We begin with a 63-residue helical minibinder, which lays its first and third helices against the target, a methylated-DNA--[protein]-cysteine S-methyltransferase from the FCB group. The structures and binding effects we will see, however plausible, are computed and have not been measured.

The target sequence: MGFSITKLFYSVFPSPIGLMYAAATDHGVCRLTYDVSDEAFETDLMNRYGRPAEYASSSPLLQSLENQMTQYFMGGLTRFDIPLDFLEGTPFYHRVWRAQQKIPFGQVCSYKWVAEQVGKPRAARAVGQANRRSCISILVPCHRVISHSGHLGGFGDRPDVKAFLLDHEGAKYIGGK

The starting design: MEEEYREALRAIQEDFEELKRSKSAELLERYERRWRELAESLEGEYRERFYRHIEAFLEYLRR

Predicted starting complex, target first:
């Protein structure tokens, strides 16, 4: 009786961190990634959602995202106004991702702080797991979550991008130079 | 027009990646000319959107 997601749409746009690929439903952006091939992105959507997305560069939502992301990288935008549609993740992951959205541009918070925000102050490790499962890069600002010591913390597969984003935002952290 | 826009986005991204590696002022001048020619081959909103991408990359490269 439950319904699967409706149509997926996607667009592609350039950025300092590579071509960005964004997918959306009628309700909001559900996937944002970067520096991948067309084929890898299509495979990613099939694996996550069981369906392809239709290329739709004229979608008003995706055009708005393209414009806002361009302004973000130019330094002219510090807060996104883009609806999100979380198609994956547990209720706990959703609480973590929403708490992360509250971390302002240019600021960093610890994994422990996020755990406290979601009402589970001893769950910093689980926050790290939710961070690694994040599906909507930058709009859910997991790059703003670092270790309590001030170091970047876990590096995933693109620690260079995390450092780039924090430096772009003027955030203070103990990073290797 | 959608396909032309998509091709232009790939071209500017590839050129930008090469510029980040090379840091050549001469290559930058050549690619900027190419990007503006690509923009002029587009129509309507696509041309305007592409010019915004050009401006964003030029701003980044000046830093």
């Amino acid at each position: 009786m439950g319904f699967s997601i409706t149509k997926l749409f996607y667009s592609v746009f350039p950025s300092p961190i590579g071509l960005m690929y964004a997918a959306a439903t009628d309700h909001g952006v559900c996937r944002l990634t970067y520096d991948v091939s067309d084929e890898a992105f299509e495979t990613d959507l099939m694996n996550r959602y069981g369906r392809p997305a239709e290329y739709a560069s004229s979608s008003p939502l995706l055009q708005s995202l393209e414009n806002q992301m361009t302004q973000y990288f130019m330094g002219g935008l510090t807060r996104f106004d883009i609806p999100l549609d979380f198609l994956e993740g547990t209720p706990f992951y959703h609480r973590v991702w929403r708490a992360q959205q509250k971390i302002p541009f240019g600021q960093v918070c610890s994994y422990k702080w996020v755990a406290e925000q979601v009402g589970k102050p001893r769950a910093a490790r689980a926050v790290g797991q939710a961070n690694r499962r994040s599906c909507i890069s930058i709009l859910v600002p997991c790059h703003r979550v670092i270790s309590h010591s001030g170091h970047l913390g876990g590096f995933g597969d693109r620690p260079d991008v995390k450092a780039f984003l924090l430096d772009h935002e003027g955030a203070k952290y103990i990073g290797g130079k | 027009m959608e396909e032309e826009y998509r091709e232009a986005l790939r071209a500017i991204q590839e050129d930008f990646e090469e510029l980040k590696r090379s840091k050549s002022a001469e290559l930058l001048e050549r690619y900027e000319r190419r990007w503006r020619e690509l923009a002029e081959s587009l129509e309507g909103e696509y041309r305007e959107r592409f010019y915004r991408h050009i401006e964003a990359f030029l701003e980044y490269l000046r830093r």

Both helices flank the target's Pro14 to Pro16 stretch. The first also forms salt bridges to target Asp38, while the third reaches target Glu66, Met74 and Phe164. Each trial mutates the best design so far, which we call the template.

## Trial 1

Changing glutamine 13 to glutamate and phenylalanine 16 to isoleucine makes predicted binding far worse. In the template, these first-helix residues cover target Pro14, Pro16, Gly18 and Leu19, and Gln13 hydrogen-bonds to the target's Ser15 backbone. The variant has no reliable placement, so we cannot read new contacts.

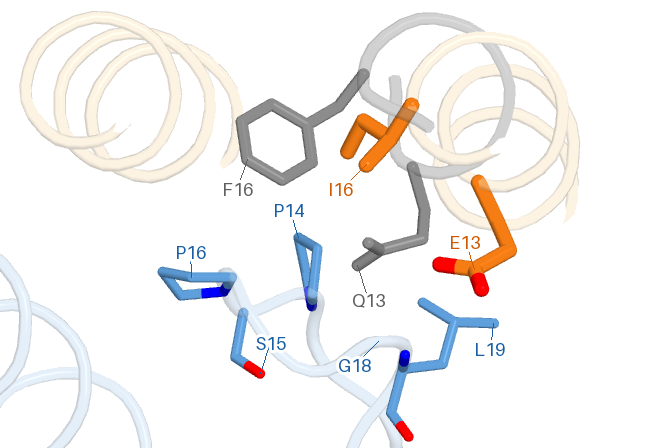
Glutamine 13 to glutamate and phenylalanine 16 to isoleucine near target Pro14, Pro16 and Leu19, with old side chains gray, new ones orange and target residues blue. In every panel, a dashed line is a polar contact in that particular model; the discussion ignores those that don't recur across predictions.

## Trial 2

Glutamate 7 to arginine, with glutamine 13 to glutamate, is a large predicted loss for binding. Position 7 stays off the interface. Glu13 keeps its packing but loses the bond to the target's Ser15 backbone, plausibly because a carboxylate cannot donate a hydrogen bond as an amide can.

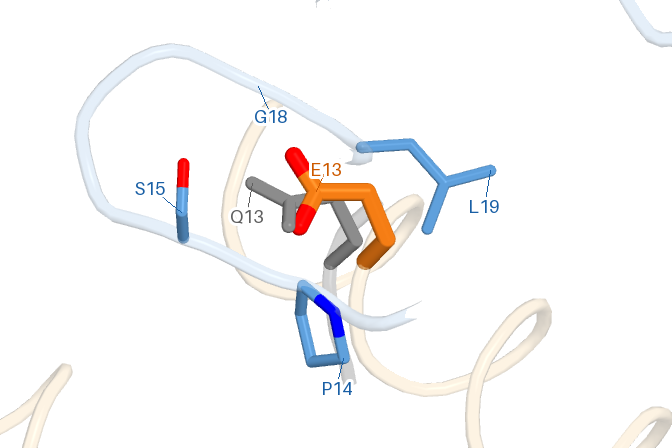
Glutamine 13 to glutamate beside target Pro14, Ser15, Gly18 and Leu19.

## Trial 3

The variant with tyrosine 5 to methionine and arginine 63 to asparagine is predicted to bind less strongly. Tyr5 hydrogen-bonds to target Glu66, and the terminal Arg63 to the target's Met74 backbone. Neither replacement holds a contact: methionine has no hydroxyl, and asparagine may be too short.

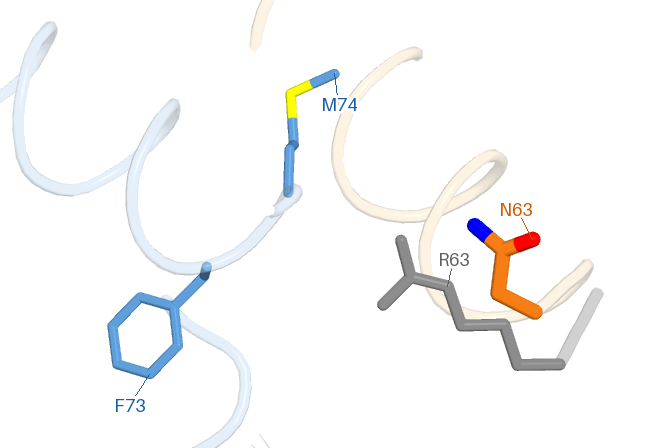
Arginine 63 to asparagine near target Phe73 and Met74.

## Trial 4

With phenylalanine 16 to isoleucine, phenylalanine 57 to isoleucine and leucine 61 to tyrosine, the modelled complex seems more tightly bound. Ile16 adds target Gly18 to its contact with Pro16, and Ile57 extends across target Pro14, Ser15 and Pro16. Where Leu61 has no lasting contact, Tyr61 rests on target Pro16 and hydrogen-bonds to its backbone.

Trimming two rings may let the helices settle around this loop, although the three mutations share the credit. This becomes our template.

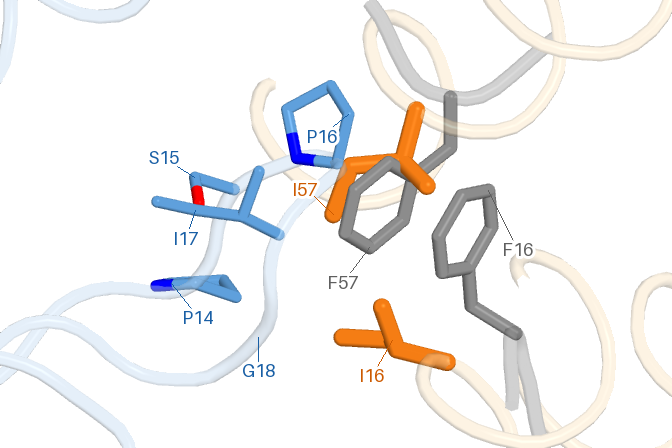
Phenylalanines 16 and 57 to isoleucine around target Pro14 through Gly18.

## Trial 5

Introduced into the new template, leucine 9 to isoleucine and arginine 49 to tyrosine produce a large loss in predicted binding. Leu9 sits on target Val12, Pro14 and Leu19, and Arg49 pairs with target Glu66. The variant docks differently, with Ile9 on target Met74 and Tyr49 by target Ile17, Asp160 and Phe164. Losing the salt bridge may help unseat it.

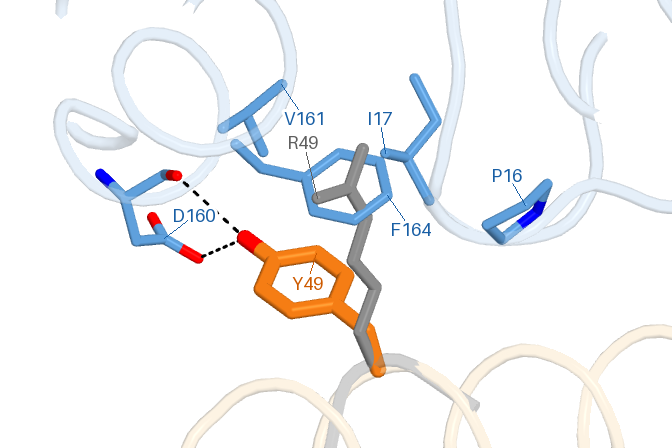
Arginine 49 to tyrosine near target Ile17, Asp160 and Phe164, with the old binder laid onto the new pose.

## Trial 6

Arginine 6 to valine, leucine 9 to valine and glutamate 17 to aspartate give a far worse predicted binder than the template. Val9 still reaches its hydrophobic patch, but Val6 gives up salt bridges to target Asp38 and Glu42 and a hydrogen bond to target Tyr10. Asp17 also approaches target Asp35, so electrostatics is a likely cause.

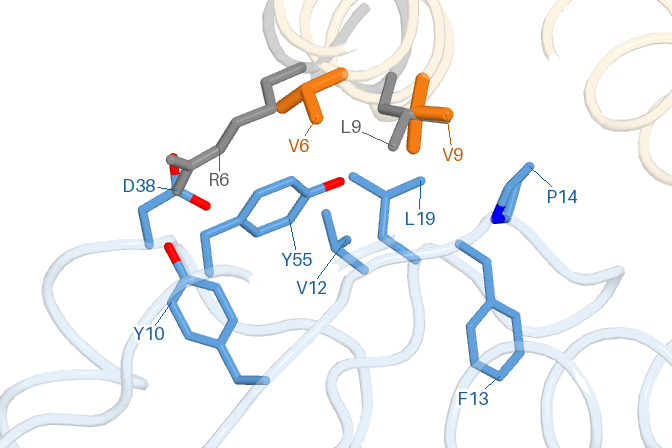
Arginine 6 and leucine 9 to valine near target Tyr10, Val12, Pro14 and Asp38.

## Trial 7

Glutamine 13 to glutamate, with tyrosine 60 to phenylalanine, leaves predicted binding about the same. Phe60 keeps target Pro16, Phe73 and Phe164 and adds His168. In this template, Gln13 only leans on target Leu19, as Glu13 does. With no Ser15 bond to lose, glutamate may cost less than before. We keep the template.

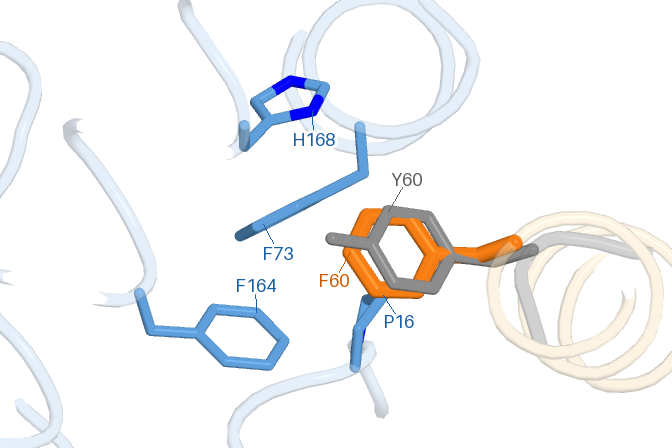
Tyrosine 60 to phenylalanine among target Pro16, Phe73, Phe164 and His168.

## Trial 8

Isoleucine 12 to methionine, with glutamate 17 to aspartate, is a predicted loss for binding. Either residue at 12 touches target Pro14. Glu17 grazes target Ile17 and Arg158, whereas Asp17 again lies near target Asp35. Repulsion may contribute, and so may aspartate's weaker preference for helices.

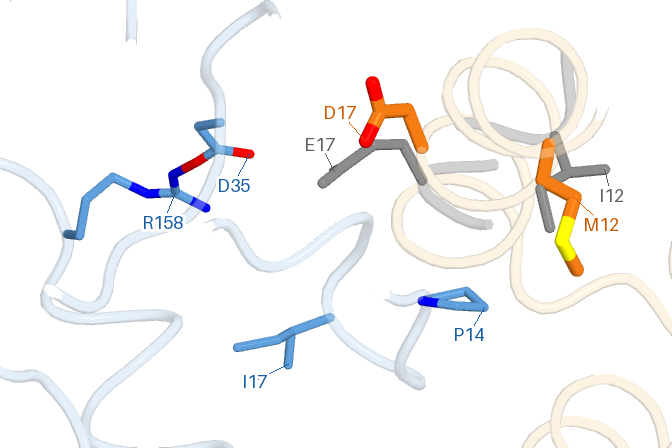
Glutamate 17 to aspartate and isoleucine 12 to methionine near target Pro14, Ile17, Asp35 and Arg158.

## Trial 9

The variant with arginine 6 to glutamine, isoleucine 16 to proline and glutamate 45 to aspartate is expected to bind far less strongly. No dependable pose emerges. Position 45 is off the template's interface, but Gln6 lacks the charge for target Asp38 and Glu42, and proline may kink the first helix where it meets the target's loop.

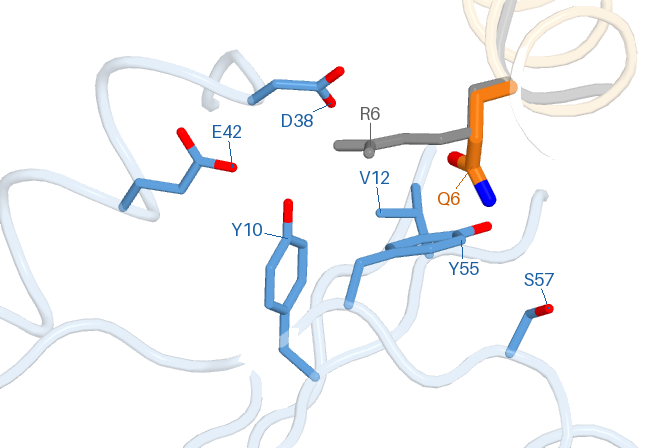
Arginine 6 to glutamine near target Tyr10, Asp38 and Glu42, with the variant laid onto the earlier pose.

## Trial 10

With glutamate 2 to phenylalanine and arginine 49 to threonine, the modelled complex seems much more loosely bound. Position 2 leaves target Tyr55 for Asp167 and His168, and position 49 leaves target Ser57 and Glu66 for Phe164. Once again the binder relocates without Arg49, which suggests an anchoring role.

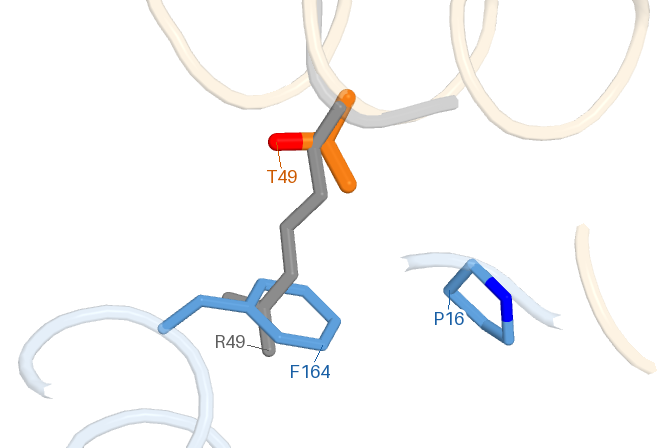
Arginine 49 to threonine near target Pro16 and Phe164, with the old binder laid onto the new pose.

## Trial 11

Glutamine 13 to isoleucine and tyrosine 60 to leucine produce a steep drop in predicted binding. The binder reorients, taking position 13 from target Leu19 to Pro14, Ser15 and Pro16, and position 60 from the aromatic pocket to target Val12 and Tyr55. Leucine may fill that pocket less well than a ring.

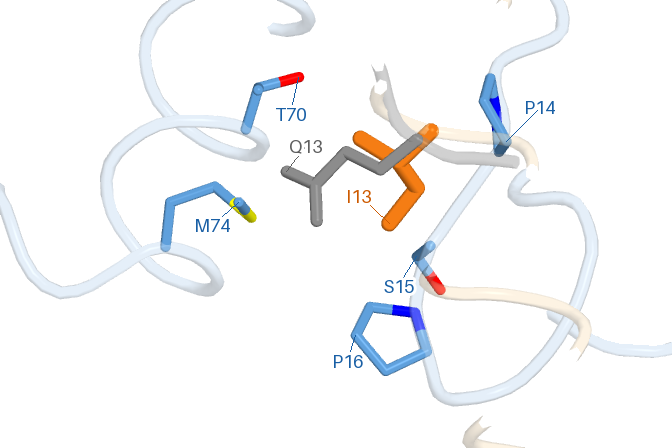
Glutamine 13 to isoleucine near target Pro14, Ser15 and Pro16, with the old binder laid onto the new pose.

## Trial 12

Tyrosine 5 to glycine and tyrosine 60 to valine give a much poorer predicted binder, with no trustworthy placement. Tyr5 only brushes the target in the template, but glycine can loosen a helix. Valine is probably too small to span target Pro16, Phe73 and Phe164.

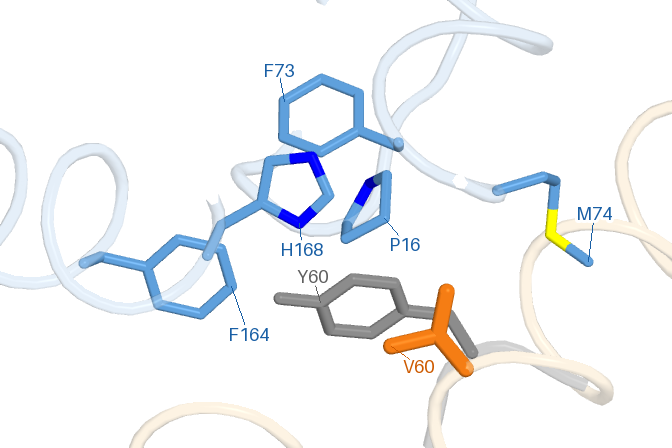
Tyrosine 60 to valine near target Pro16, Phe73 and Phe164, with the variant laid onto the earlier pose.

## Trial 13

Leucine 9 to alanine, tyrosine 60 to arginine and tyrosine 61 to phenylalanine make predicted binding far worse. Ala9 retains only target Pro14. Arg60 hydrogen-bonds to the target's Pro16 backbone but loses target Phe73. Phe61, lacking the hydroxyl, loses both its bond and its packing there. Any of these losses could matter.

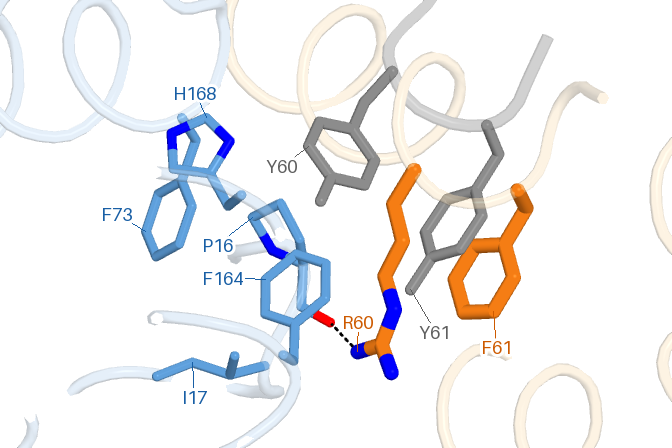
Tyrosine 60 to arginine and tyrosine 61 to phenylalanine near target Pro16, Phe73 and Phe164.

## Trial 14

Lysine 20 to arginine, with tyrosine 60 to phenylalanine, is a predicted gain for binding. Lys20 pairs with target Asp160. Arg20 pairs with target Asp35 instead, packs against target Ile17 and hydrogen-bonds to its backbone, as its broad guanidinium group allows. Phe60 again adds target His168.

Phe60 was part of a neutral pair earlier, which hints at a role for arginine, but neither is tested alone. We carry both into the template.

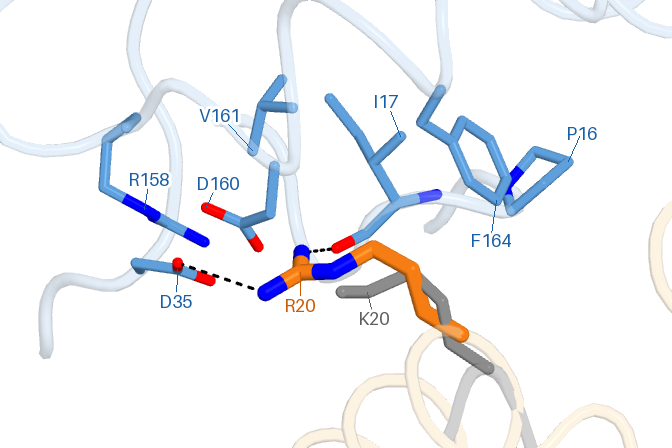
Lysine 20 to arginine among target Ile17, Asp35, Arg158, Asp160 and Phe164.

## Trial 15

The variant with isoleucine 16 to valine and histidine 53 to arginine is predicted to bind much less strongly. His53 rests on target Pro14 and hydrogen-bonds to target Glu66. In the variant's altered pose, Arg53 pairs with target Asp38, and Val16 leaves target Pro16 for Leu19. The original site may suit a compact ring better.

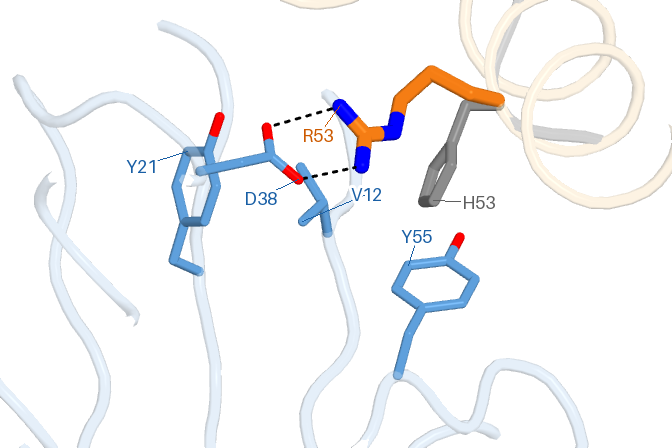
Histidine 53 to arginine near target Val12 and Asp38, with the old binder laid onto the new pose.

## Trial 16

With arginine 20 to tyrosine and arginine 49 to tyrosine, the modelled complex seems far looser. Tyr20 finds target Pro16, Phe73, Phe164 and His168, the pocket Phe60 fills in the template, while Tyr49 merely touches target Ser57. The rings apparently cannot compensate for the lost salt bridges to target Asp35 and Glu66.

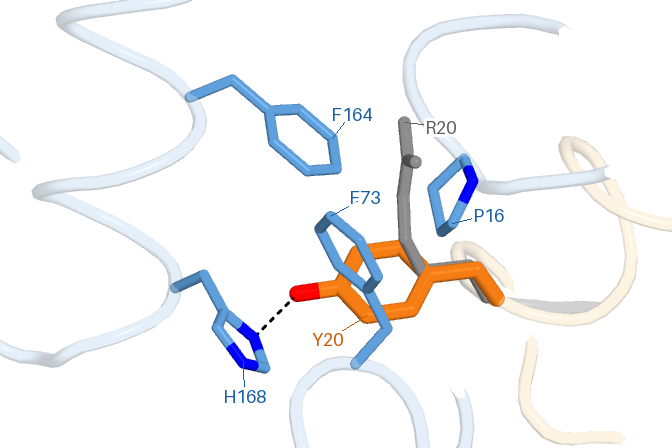
Arginine 20 to tyrosine near target Pro16, Phe73, Phe164 and His168, with the old binder laid onto the new pose.

## Trial 17

Arginine 20 to lysine, isoleucine 57 to phenylalanine and phenylalanine 60 to arginine produce a large loss in predicted binding, and the pose is uncertain. The first two restore starting residues. The third offers a charge to the target's largely nonpolar pocket around Phe73, making it a reasonable suspect.

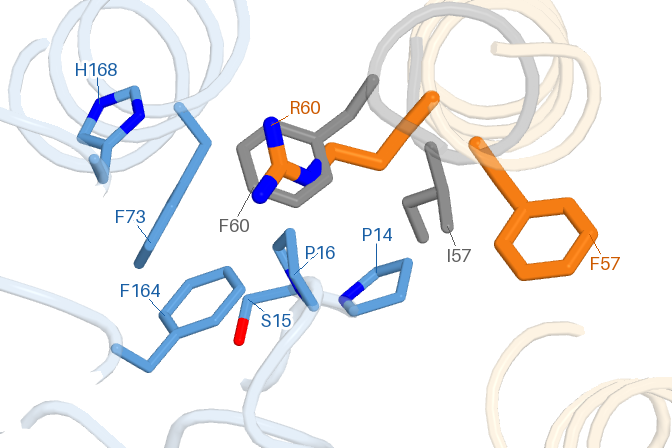
Phenylalanine 60 to arginine and isoleucine 57 to phenylalanine near target Pro14, Pro16, Phe73 and Phe164.

## Trial 18

Histidine 53 to lysine and tyrosine 61 to leucine give a far worse predicted binder. Lys53 keeps target Pro14, forms a salt bridge with target Glu66 and hydrogen-bonds to target Thr70, so its contacts do not explain the drop. Leu61, however, loses target Pro16 and Phe164, and binder Tyr46 and Arg49 lose their hydrogen bonds to target Ser57.

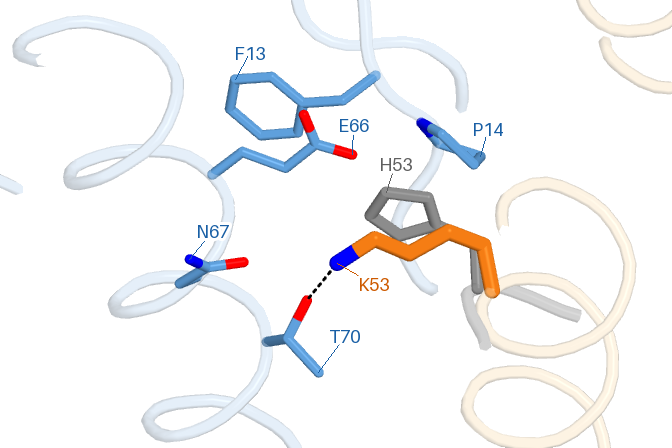
Histidine 53 to lysine near target Pro14, Glu66 and Thr70.

## What the target wants

The best design is the template from trial 14, carrying Ile16, Arg20, Ile57, Phe60 and Tyr61. It is predicted to bind far better than the start, with a confidently modelled interface.

The final sequence: MEEEYREALRAIQEDIEELRRSKSAELLERYERRWRELAESLEGEYRERFYRHIEAILEFYRR

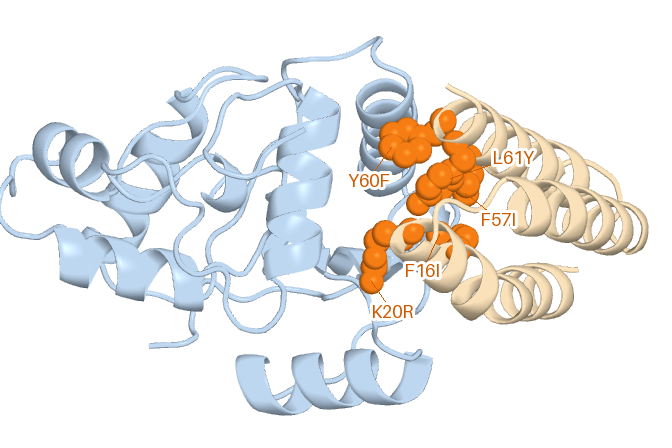
The final complex, with the target pale blue, the binder pale orange and side chains that differ from the start as orange spheres.

Because the mutations come in groups, our lessons are inferences. The predictions favor close nonpolar packing around the target's Pro14 to Pro16 stretch, from binder Leu9, Ile16 and Ile57, with His53 linking target Pro14 and Glu66. They favor an aromatic ring at binder position 60 against target Phe73 and Phe164, and a tyrosine at 61 to bond with the target's Pro16 backbone.

Around that core, they favor binder arginines facing target acids: Arg6 and Arg10 for Asp38, Arg20 for Asp35, and Arg49 for Glu66. They argue against removing the charges at binder positions 6 and 49, putting aliphatic or charged residues at 60, placing aspartate at 17, or adding proline or glycine to the first helix.